Substitutions in an antibody Fv against a single-strand DNA-binding protein

Target, a single-strand DNA-binding protein from Micrococcales: MSAPAPAEAPPDLNEVRLVGRVSGEPAERVLPSGDPIVTLRVVVRRKASTARRNAAPVDTIDVACFSATTRRRAAALTADTVVEVEGSLRRRFFRTAQGAASRYEVEAASVRRVKG

Starting Fv: VH: QVQLVQSGAEVKKPGASVKVSCKAFGYPFTATAMHWVRQAPGQGLEWVGWILPGNGITNYAQKFQGRVTMTRDTSISTAYMELSRLRSDDTAVYYCARLTGYNENSGIWGQGTMVTVSS VL: DIQMTQSPSSVSASVGDRVTIACRASESISYWLNWYQQRPGKAPQLLIYAAEYLQSGVPSRFSGSGSGTDFTLTINSLQPEDFATYYCQQLGVIPLTFGGGTKLEIK

Predicted structure:
Amino acid sequence: MSAPAPAEAPPDLNEVRLVGRVSGEPAERVLPSGDPIVTLRVVVRRKASTARRNAAPVDTIDVACFSATTRRRAAALTADTVVEVEGSLRRRFFRTAQGAASRYEVEAASVRRVKG
Amino acid sequence: QVQLVQSGAEVKKPGASVKVSCKAFGYPFTATAMHWVRQAPGQGLEWVGWILPGNGITNYAQKFQGRVTMTRDTSISTAYMELSRLRSDDTAVYYCARLTGYNENSGIWGQGTMVTVSS
Amino acid sequence: DIQMTQSPSSVSASVGDRVTIACRASESISYWLNWYQQRPGKAPQLLIYAAEYLQSGVPSRFSGSGSGTDFTLTINSLQPEDFATYYCQQLGVIPLTFGGGTKLEIK
Repeated sequence: MSAPAPAEAPPDLNEVRLVGRVSGEPAERVLPSGDPIVTLRVVVRRKASTARRNAAPVDTIDVACFSATTRRRAAALTADTVVEVEGSLRRRFFRTAQGAASRYEVEAASVRRVKG
Repeated sequence: QVQLVQSGAEVKKPGASVKVSCKAFGYPFTATAMHWVRQAPGQGLEWVGWILPGNGITNYAQKFQGRVTMTRDTSISTAYMELSRLRSDDTAVYYCARLTGYNENSGIWGQGTMVTVSS
Repeated sequence: DIQMTQSPSSVSASVGDRVTIACRASESISYWLNWYQQRPGKAPQLLIYAAEYLQSGVPSRFSGSGSGTDFTLTINSLQPEDFATYYCQQLGVIPLTFGGGTKLEIK
């Protein structure tokens, strides 16, 4: 369900769009809550970088799929498939041996194969 | 319509076991975890554990580990919780529930099964 | 285990009032928090999932907010049917734990 943005203030914005290659295999997991998810990694090549010390040639982006539709589409992907992911950037918290930690990932609203 | 229907009330003596059933209607039984939650008279809610009906994997609260067994029969869309070596402080209403953190049509609870443990 | 502390444990209010119930987690649970309403003699019912999203069929006078450790359920313009006990539950870390409950009584 969506509501119109307030006329006077800009709405908060959190939109991510990625196009890249699937790294490895999508992973089906069950969260502590019992909710199913599918996770995958999308490798995106960096464009023009002038800082050698800081210039990894790619970024590997974690993507999480929670809806039935995005889980089904993600689970069907194989390594090196070119995909487009649209979604939002989310900070996920979890426990480690050293206590609480977090990471950022893209929560997918859509996942689709892109290949020509 | 989605609903969860539980077996009837039970009266047990200390040391016995009880097995409560929860039959699911109106949704794919194996698609989501089935939770069990209990509530002692006049008290709050306490999570017992969950089972994934598709593969039978379970997670139990440590307090119940070794006394609780959760199973299911997918042919009749029914989940079970068995609690053994009952004692008086196990007296409670036991609920099955479909709980998720993401699905807006989730949060369906059974009607509850009163289990009374008394001598 | 993550301890969920609800406050207040009870509150008396009148129809039309605004009520705020707090729930605090002993460690961060991100947004993995549900709110439930339980009327006497009935099973709990889901109100809010993922800290802020309204379950289908729940009136818009209910809202949830918060993330991390501090969460709030707000009921605007109380109605007679809102007098019940409210529980929060974290779903981020096994074992899944509930708050102690907040009993909302008619004044």

The site took in the target's V30 to P36 stretch with its P32-S33 loop, the region around F66, and a strand from R90 to R95. Below, HC and LC mark the binder's heavy and light chains, each numbered sequentially, and residues without a chain label belong to the target. All structures and binding effects described here were predicted by computation, not measured.

1. The first round changed A to D at HC position 31, T to S at HC position 100 and G to P at HC position 101. The alanine had grazed P36, while the threonine and the glycine backbone both met D35. Predicted affinity rose, making this the running best. HC S100 hydrogen-bonded to D35 and HC P101 rested on S33, though two LC contacts with S33 went. Proline may have stiffened the binder's loop, but this round did not isolate it.

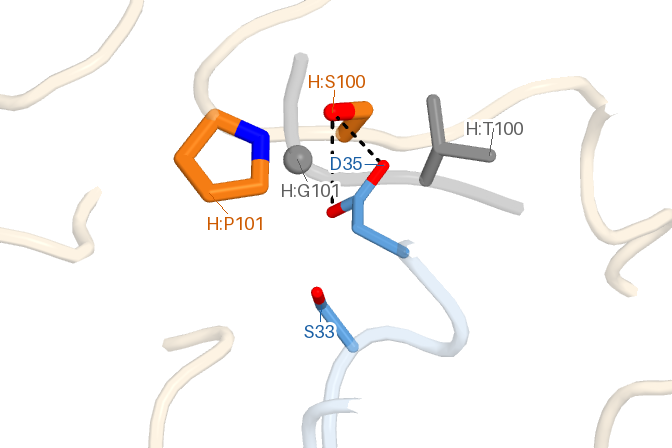
HC G101 to P and T100 to S beside S33 and D35, with old side chains gray, new ones orange and target residues blue. The close-ups each come from a single predicted structure, whose polar contacts are dashed; only those that persist from model to model count as bonds in the text.

2. Next came W to H at HC position 50, Y to L at HC position 102 and G to Y at LC position 92. The tryptophan had covered V30, S33 and G34 and hydrogen-bonded to the P32 backbone, the tyrosine had met F66 and E107, and the glycine had brushed P32. The variant ranked far worse and was dropped. It could not be placed reliably, perhaps because two large aromatics were gone or the new tyrosine crowded P32.

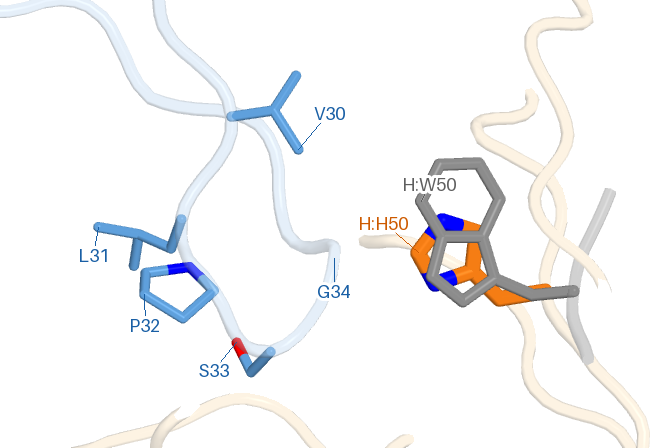
HC W50 to H with the target's V30 to G34 stretch.

3. This round combined Y to E at HC position 102, E to D at LC position 52 and Y to Q at LC position 53. HC Y102 had lain against F66 and E107, LC E52 had skimmed R90, and LC Y53 had hydrogen-bonded to it. Predicted affinity fell steeply, so the running best stood. No dependable binding arrangement emerged, and repulsion between the new glutamate and E107 was one possible cause.

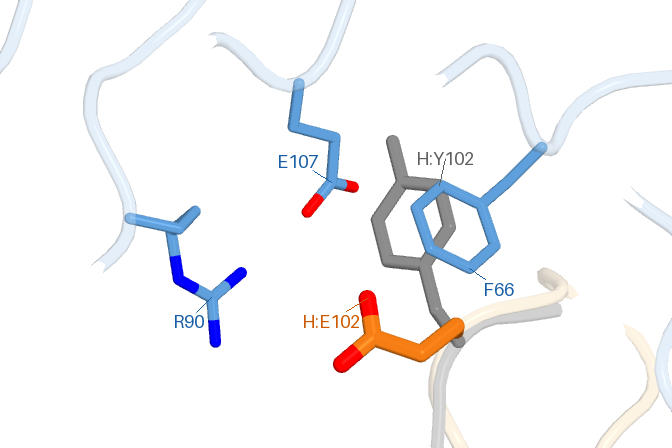
HC Y102 to E with F66, R90 and E107.

4. A lone substitution, S to Y at LC position 30, replaced a serine that had touched R92 and F93 and hydrogen-bonded to the R91 backbone. The predicted effect was positive, and the tyrosine was carried forward. It kept only F93, and LC contacts with R90 and S33 also went. Pairing two aromatic rings may have outweighed those losses.

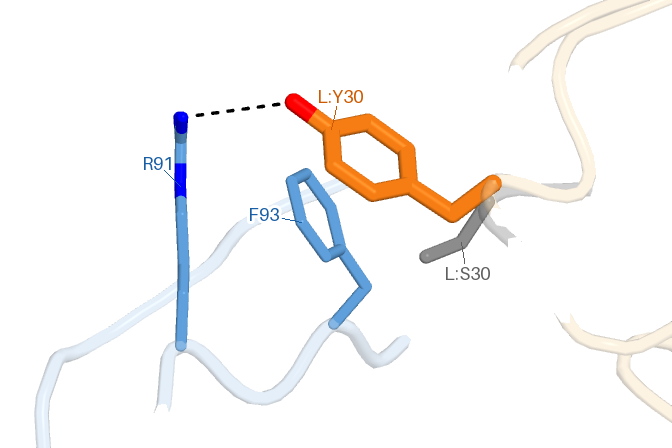
LC S30 to Y near R91 and F93, with the old binder laid onto the new pose.

5. The substitutions here were H to Y at HC position 35, W to S at HC position 50 and Y to L at LC position 30. The HC pair had hydrogen-bonded to the S33 and P32 backbones respectively, and the tyrosine had leaned on F93. The design ranked far worse and was discarded. It had no trustworthy placement, plausibly because both partners of the target loop changed at once.

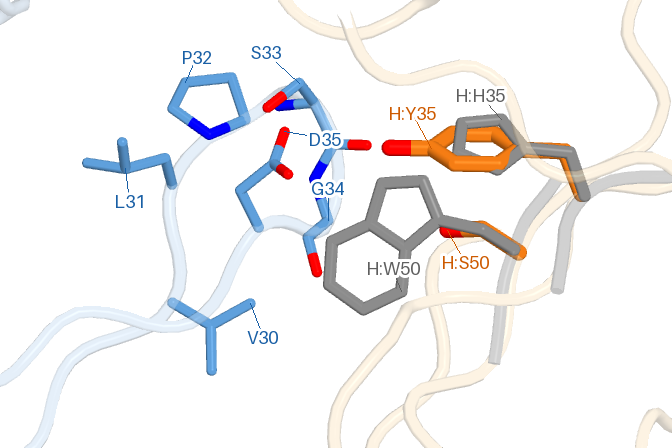
HC W50 to S and H35 to Y near V30 to D35, with the variant laid onto the earlier pose.

6. Y to V at HC position 102 removed a ring that now touched L31, D35 and F66. Predicted affinity fell, and the tyrosine stayed. Valine held D35 and F66 but seemed too short for L31, and new LC contacts with R90, R92 and E107 did not compensate.

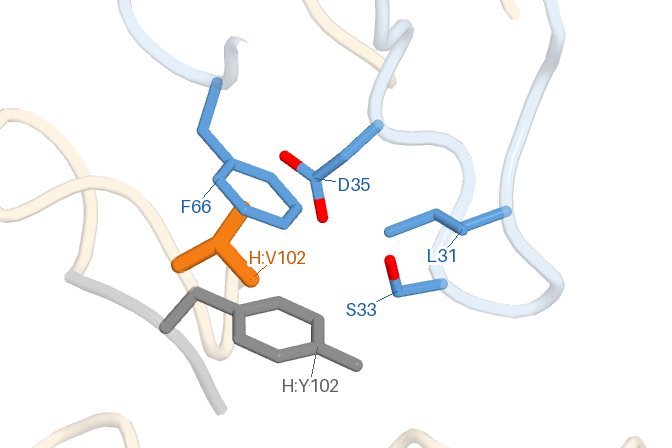
HC Y102 to V among L31, S33, D35 and F66.

7. This round made N to T at HC position 55, I to E at HC position 57 and W to Y at LC position 32. The asparagine had lacked a lasting contact, the isoleucine had grazed V30, and the tryptophan had sat against F93. The result ranked better and became the running best. HC T55 stayed clear of the target, HC E57 settled on V30, LC Y32 hydrogen-bonded to the F93 backbone, and the HC D31 backbone bonded to R71. Any of these new contacts could have helped.

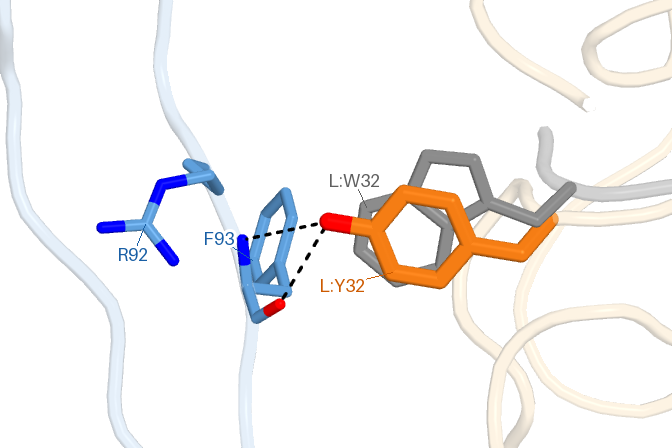
LC W32 to Y beside R92 and F93.

8. Y to V at HC position 102 was tried on this new background, where tyrosine still spanned L31, D35 and F66. The predicted effect was negative, and it was not kept. L31 was again out of reach, and HC contacts with A68, P36 and V30 vanished, apparently outweighing gains such as a hydrogen bond from HC N103 to D35.

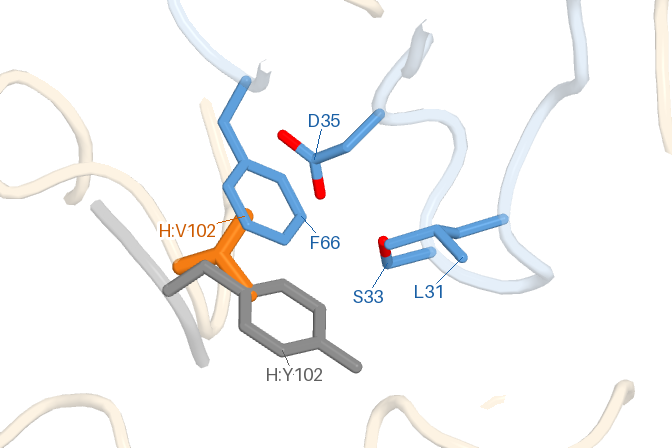
HC Y102 to V with L31, S33, D35 and F66.

9. P to A at HC position 101 and I to L at LC position 94 accompanied Y to V at HC position 102. The proline had touched S33, the isoleucine P32, and the tyrosine L31, D35 and F66. The trio ranked worse and was set aside. Alanine's backbone hydrogen-bonded to D35 and leucine kept P32, but valine missed L31, probably part of the cost.

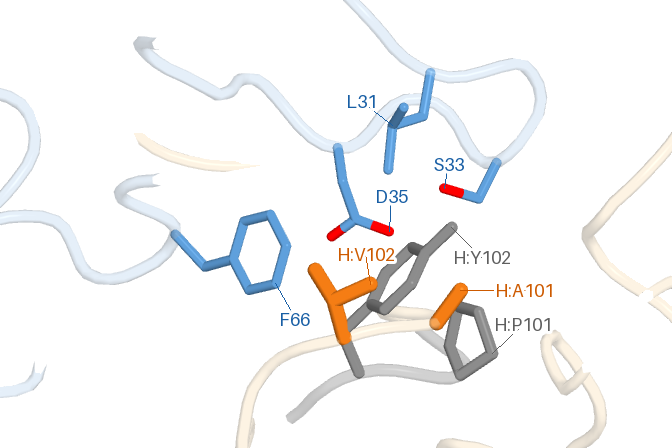
HC Y102 to V and P101 to A near L31, S33, D35 and F66.

10. Three starting residues returned: D to A at HC position 31, S to T at HC position 100 and Y to S at LC position 30. The aspartate had engaged A68 and R71, the serine D35, and the tyrosine F93. Predicted affinity fell, leaving the running best unchanged. The D35 and F93 contacts survived, but alanine only brushed P36 and R71. A looser hold on the helix bearing A68 and R71, or the missing ring at F93, could explain it.

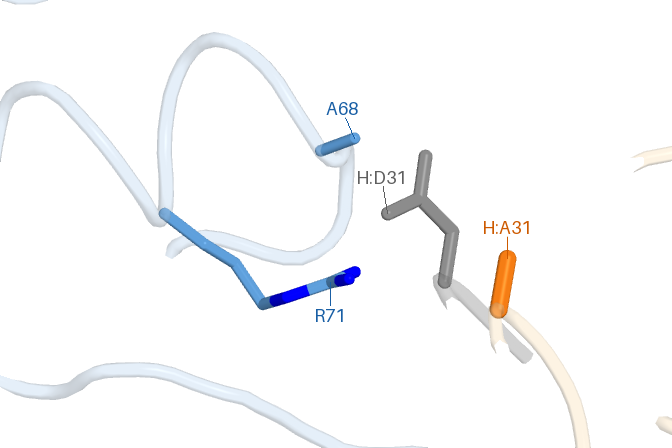
HC D31 to A beside A68 and R71.

11. I to P at LC position 94 altered a residue lying against P32. The ranking was about the same, and isoleucine was retained. Proline met P32 too, suggesting that another nonpolar side chain could do this job.

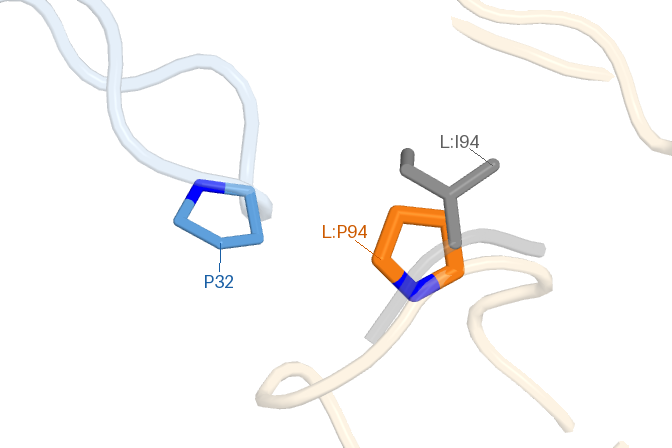
LC I94 to P next to P32.

12. P to A at HC position 101 was then tested alone, removing the ring that rested on S33. It ranked worse, so proline remained. Alanine gained a backbone hydrogen bond to D35, but HC Y102 traded L31 for E107, and HC contacts with V30 and P36 disappeared. Proline probably held the loop in a shape that positioned its neighbor.

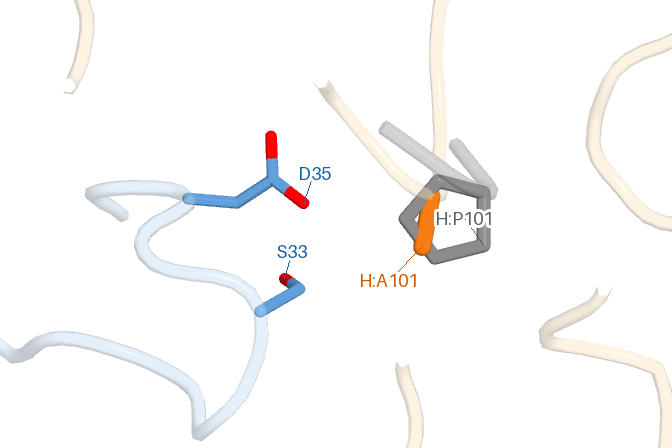
HC P101 to A with S33 and D35.

13. The next set was T to Y at HC position 32, V to A at LC position 93 and I to L at LC position 94. The threonine had made no persistent contact, the valine had skimmed P32 and R95, and the isoleucine had met P32. Predicted affinity held roughly level, and none was adopted. Tyrosine found no stable partner and leucine kept P32, consistent with tolerant positions.

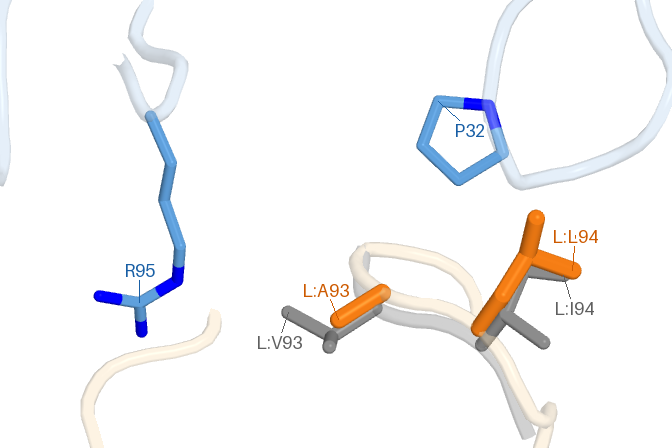
LC I94 to L and V93 to A near P32 and R95.

14. This round brought E to T at HC position 57, Y to M at HC position 102 and Y to H at LC position 30. The glutamate had touched V30, the HC tyrosine L31, D35 and F66, and the LC tyrosine F93. The predicted effect was negative, and the running best stood. Methionine and histidine preserved those partners, but threonine lost V30 and HC D31 let go of A68 and R71. These losses may have mattered, though no single substitution could be blamed.

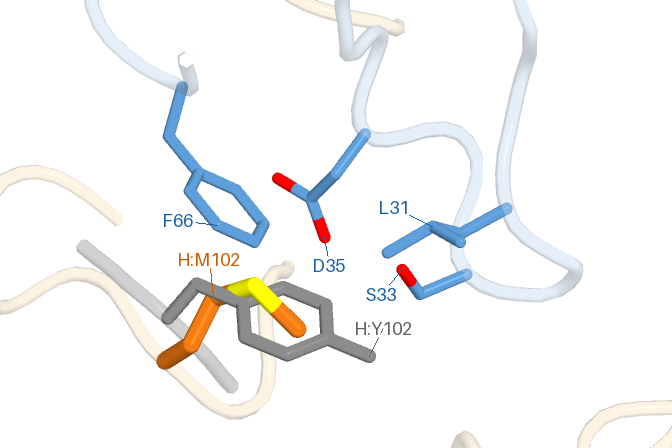
HC Y102 to M among L31, S33, D35 and F66.

15. Three HC substitutions followed: L to T at position 52, E to I at position 57 and S to R at position 100. The leucine had covered V30 and P36, the glutamate had met V30, and the serine had hydrogen-bonded to D35. Predicted affinity fell sharply, and all were rejected. Threonine kept P36 and bonded to the G34 backbone, isoleucine only grazed V30, and arginine lay against D35 without the hydrogen bond. Reduced cover on V30 and arginine's bulk were both plausible causes.

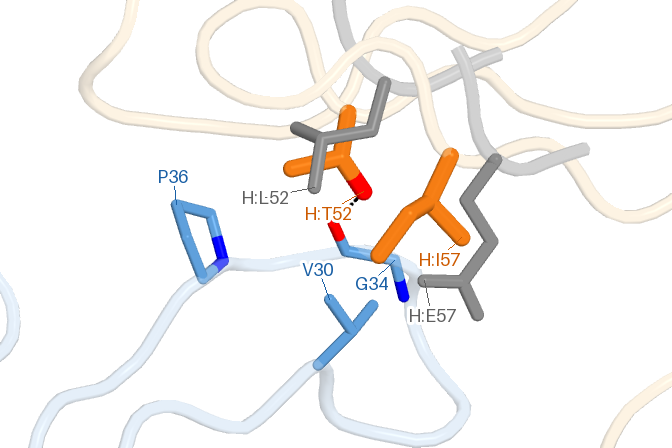
HC L52 to T and E57 to I with V30, G34 and P36.

16. Also on HC came A to S at position 33, Y to V at position 102 and N to L at position 103. The alanine had sat on G34 and the tyrosine on L31, D35 and F66, while the asparagine had no regular partner. The variant ranked worse and was not kept. Serine added a hydrogen bond to the G34 backbone and leucine reached F66, seemingly too little to offset valine missing L31 and HC E57 leaving V30.

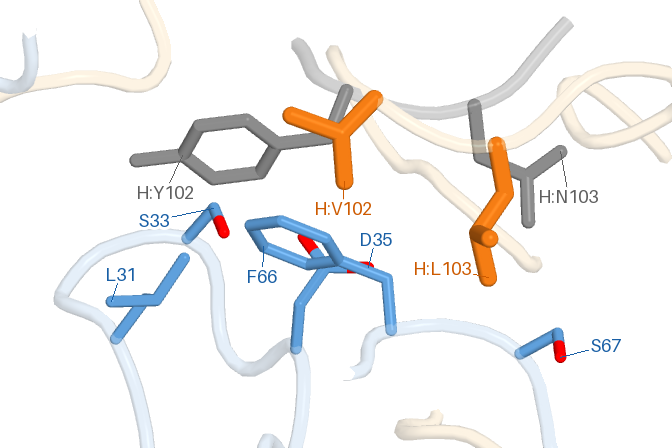
HC Y102 to V and N103 to L near L31, D35, F66 and S67.

The overall best was the design from round 7: VH: QVQLVQSGAEVKKPGASVKVSCKAFGYPFTDTAMHWVRQAPGQGLEWVGWILPGTGETNYAQKFQGRVTMTRDTSISTAYMELSRLRSDDTAVYYCARLSPYNENSGIWGQGTMVTVSS VL: DIQMTQSPSSVSASVGDRVTIACRASESIYYYLNWYQQRPGKAPQLLIYAAEYLQSGVPSRFSGSGSGTDFTLTINSLQPEDFATYYCQQLGVIPLTFGGGTKLEIK

It carried HC D31, T55, E57, S100 and P101 with LC Y30 and Y32. It ranked far better than the start, and its predicted interface was moderately confident.

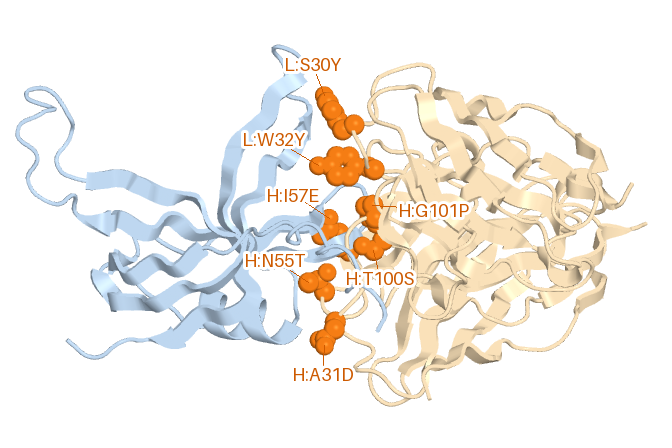
The final complex, with the target pale blue, the binder pale orange and side chains that differ from the start as orange spheres.

The predictions favored a binder that enclosed the target's V30 to P36 stretch. HC W50 and H35 hydrogen-bonded to its backbone, HC L52 and E57 covered V30, and a small hydroxyl side chain at HC 100 met D35. Single substitutions supported proline over alanine at HC 101, tyrosine over valine at HC 102 to span L31 and F66, and tyrosine over serine at LC 30 against F93. Along that target strand, LC Y31 and Y32 bonded to the backbone and acidic LC E27 paired with R95, while HC D31 held the helix. LC 94 tolerated several nonpolar residues.

The predictions disfavored designs that shrank HC W50, put an acid at HC 102 or placed arginine at HC 100, although those substitutions were only tried alongside others. Extra hydrogen bonds did not improve predicted affinity when packing on V30 or L31 was lost.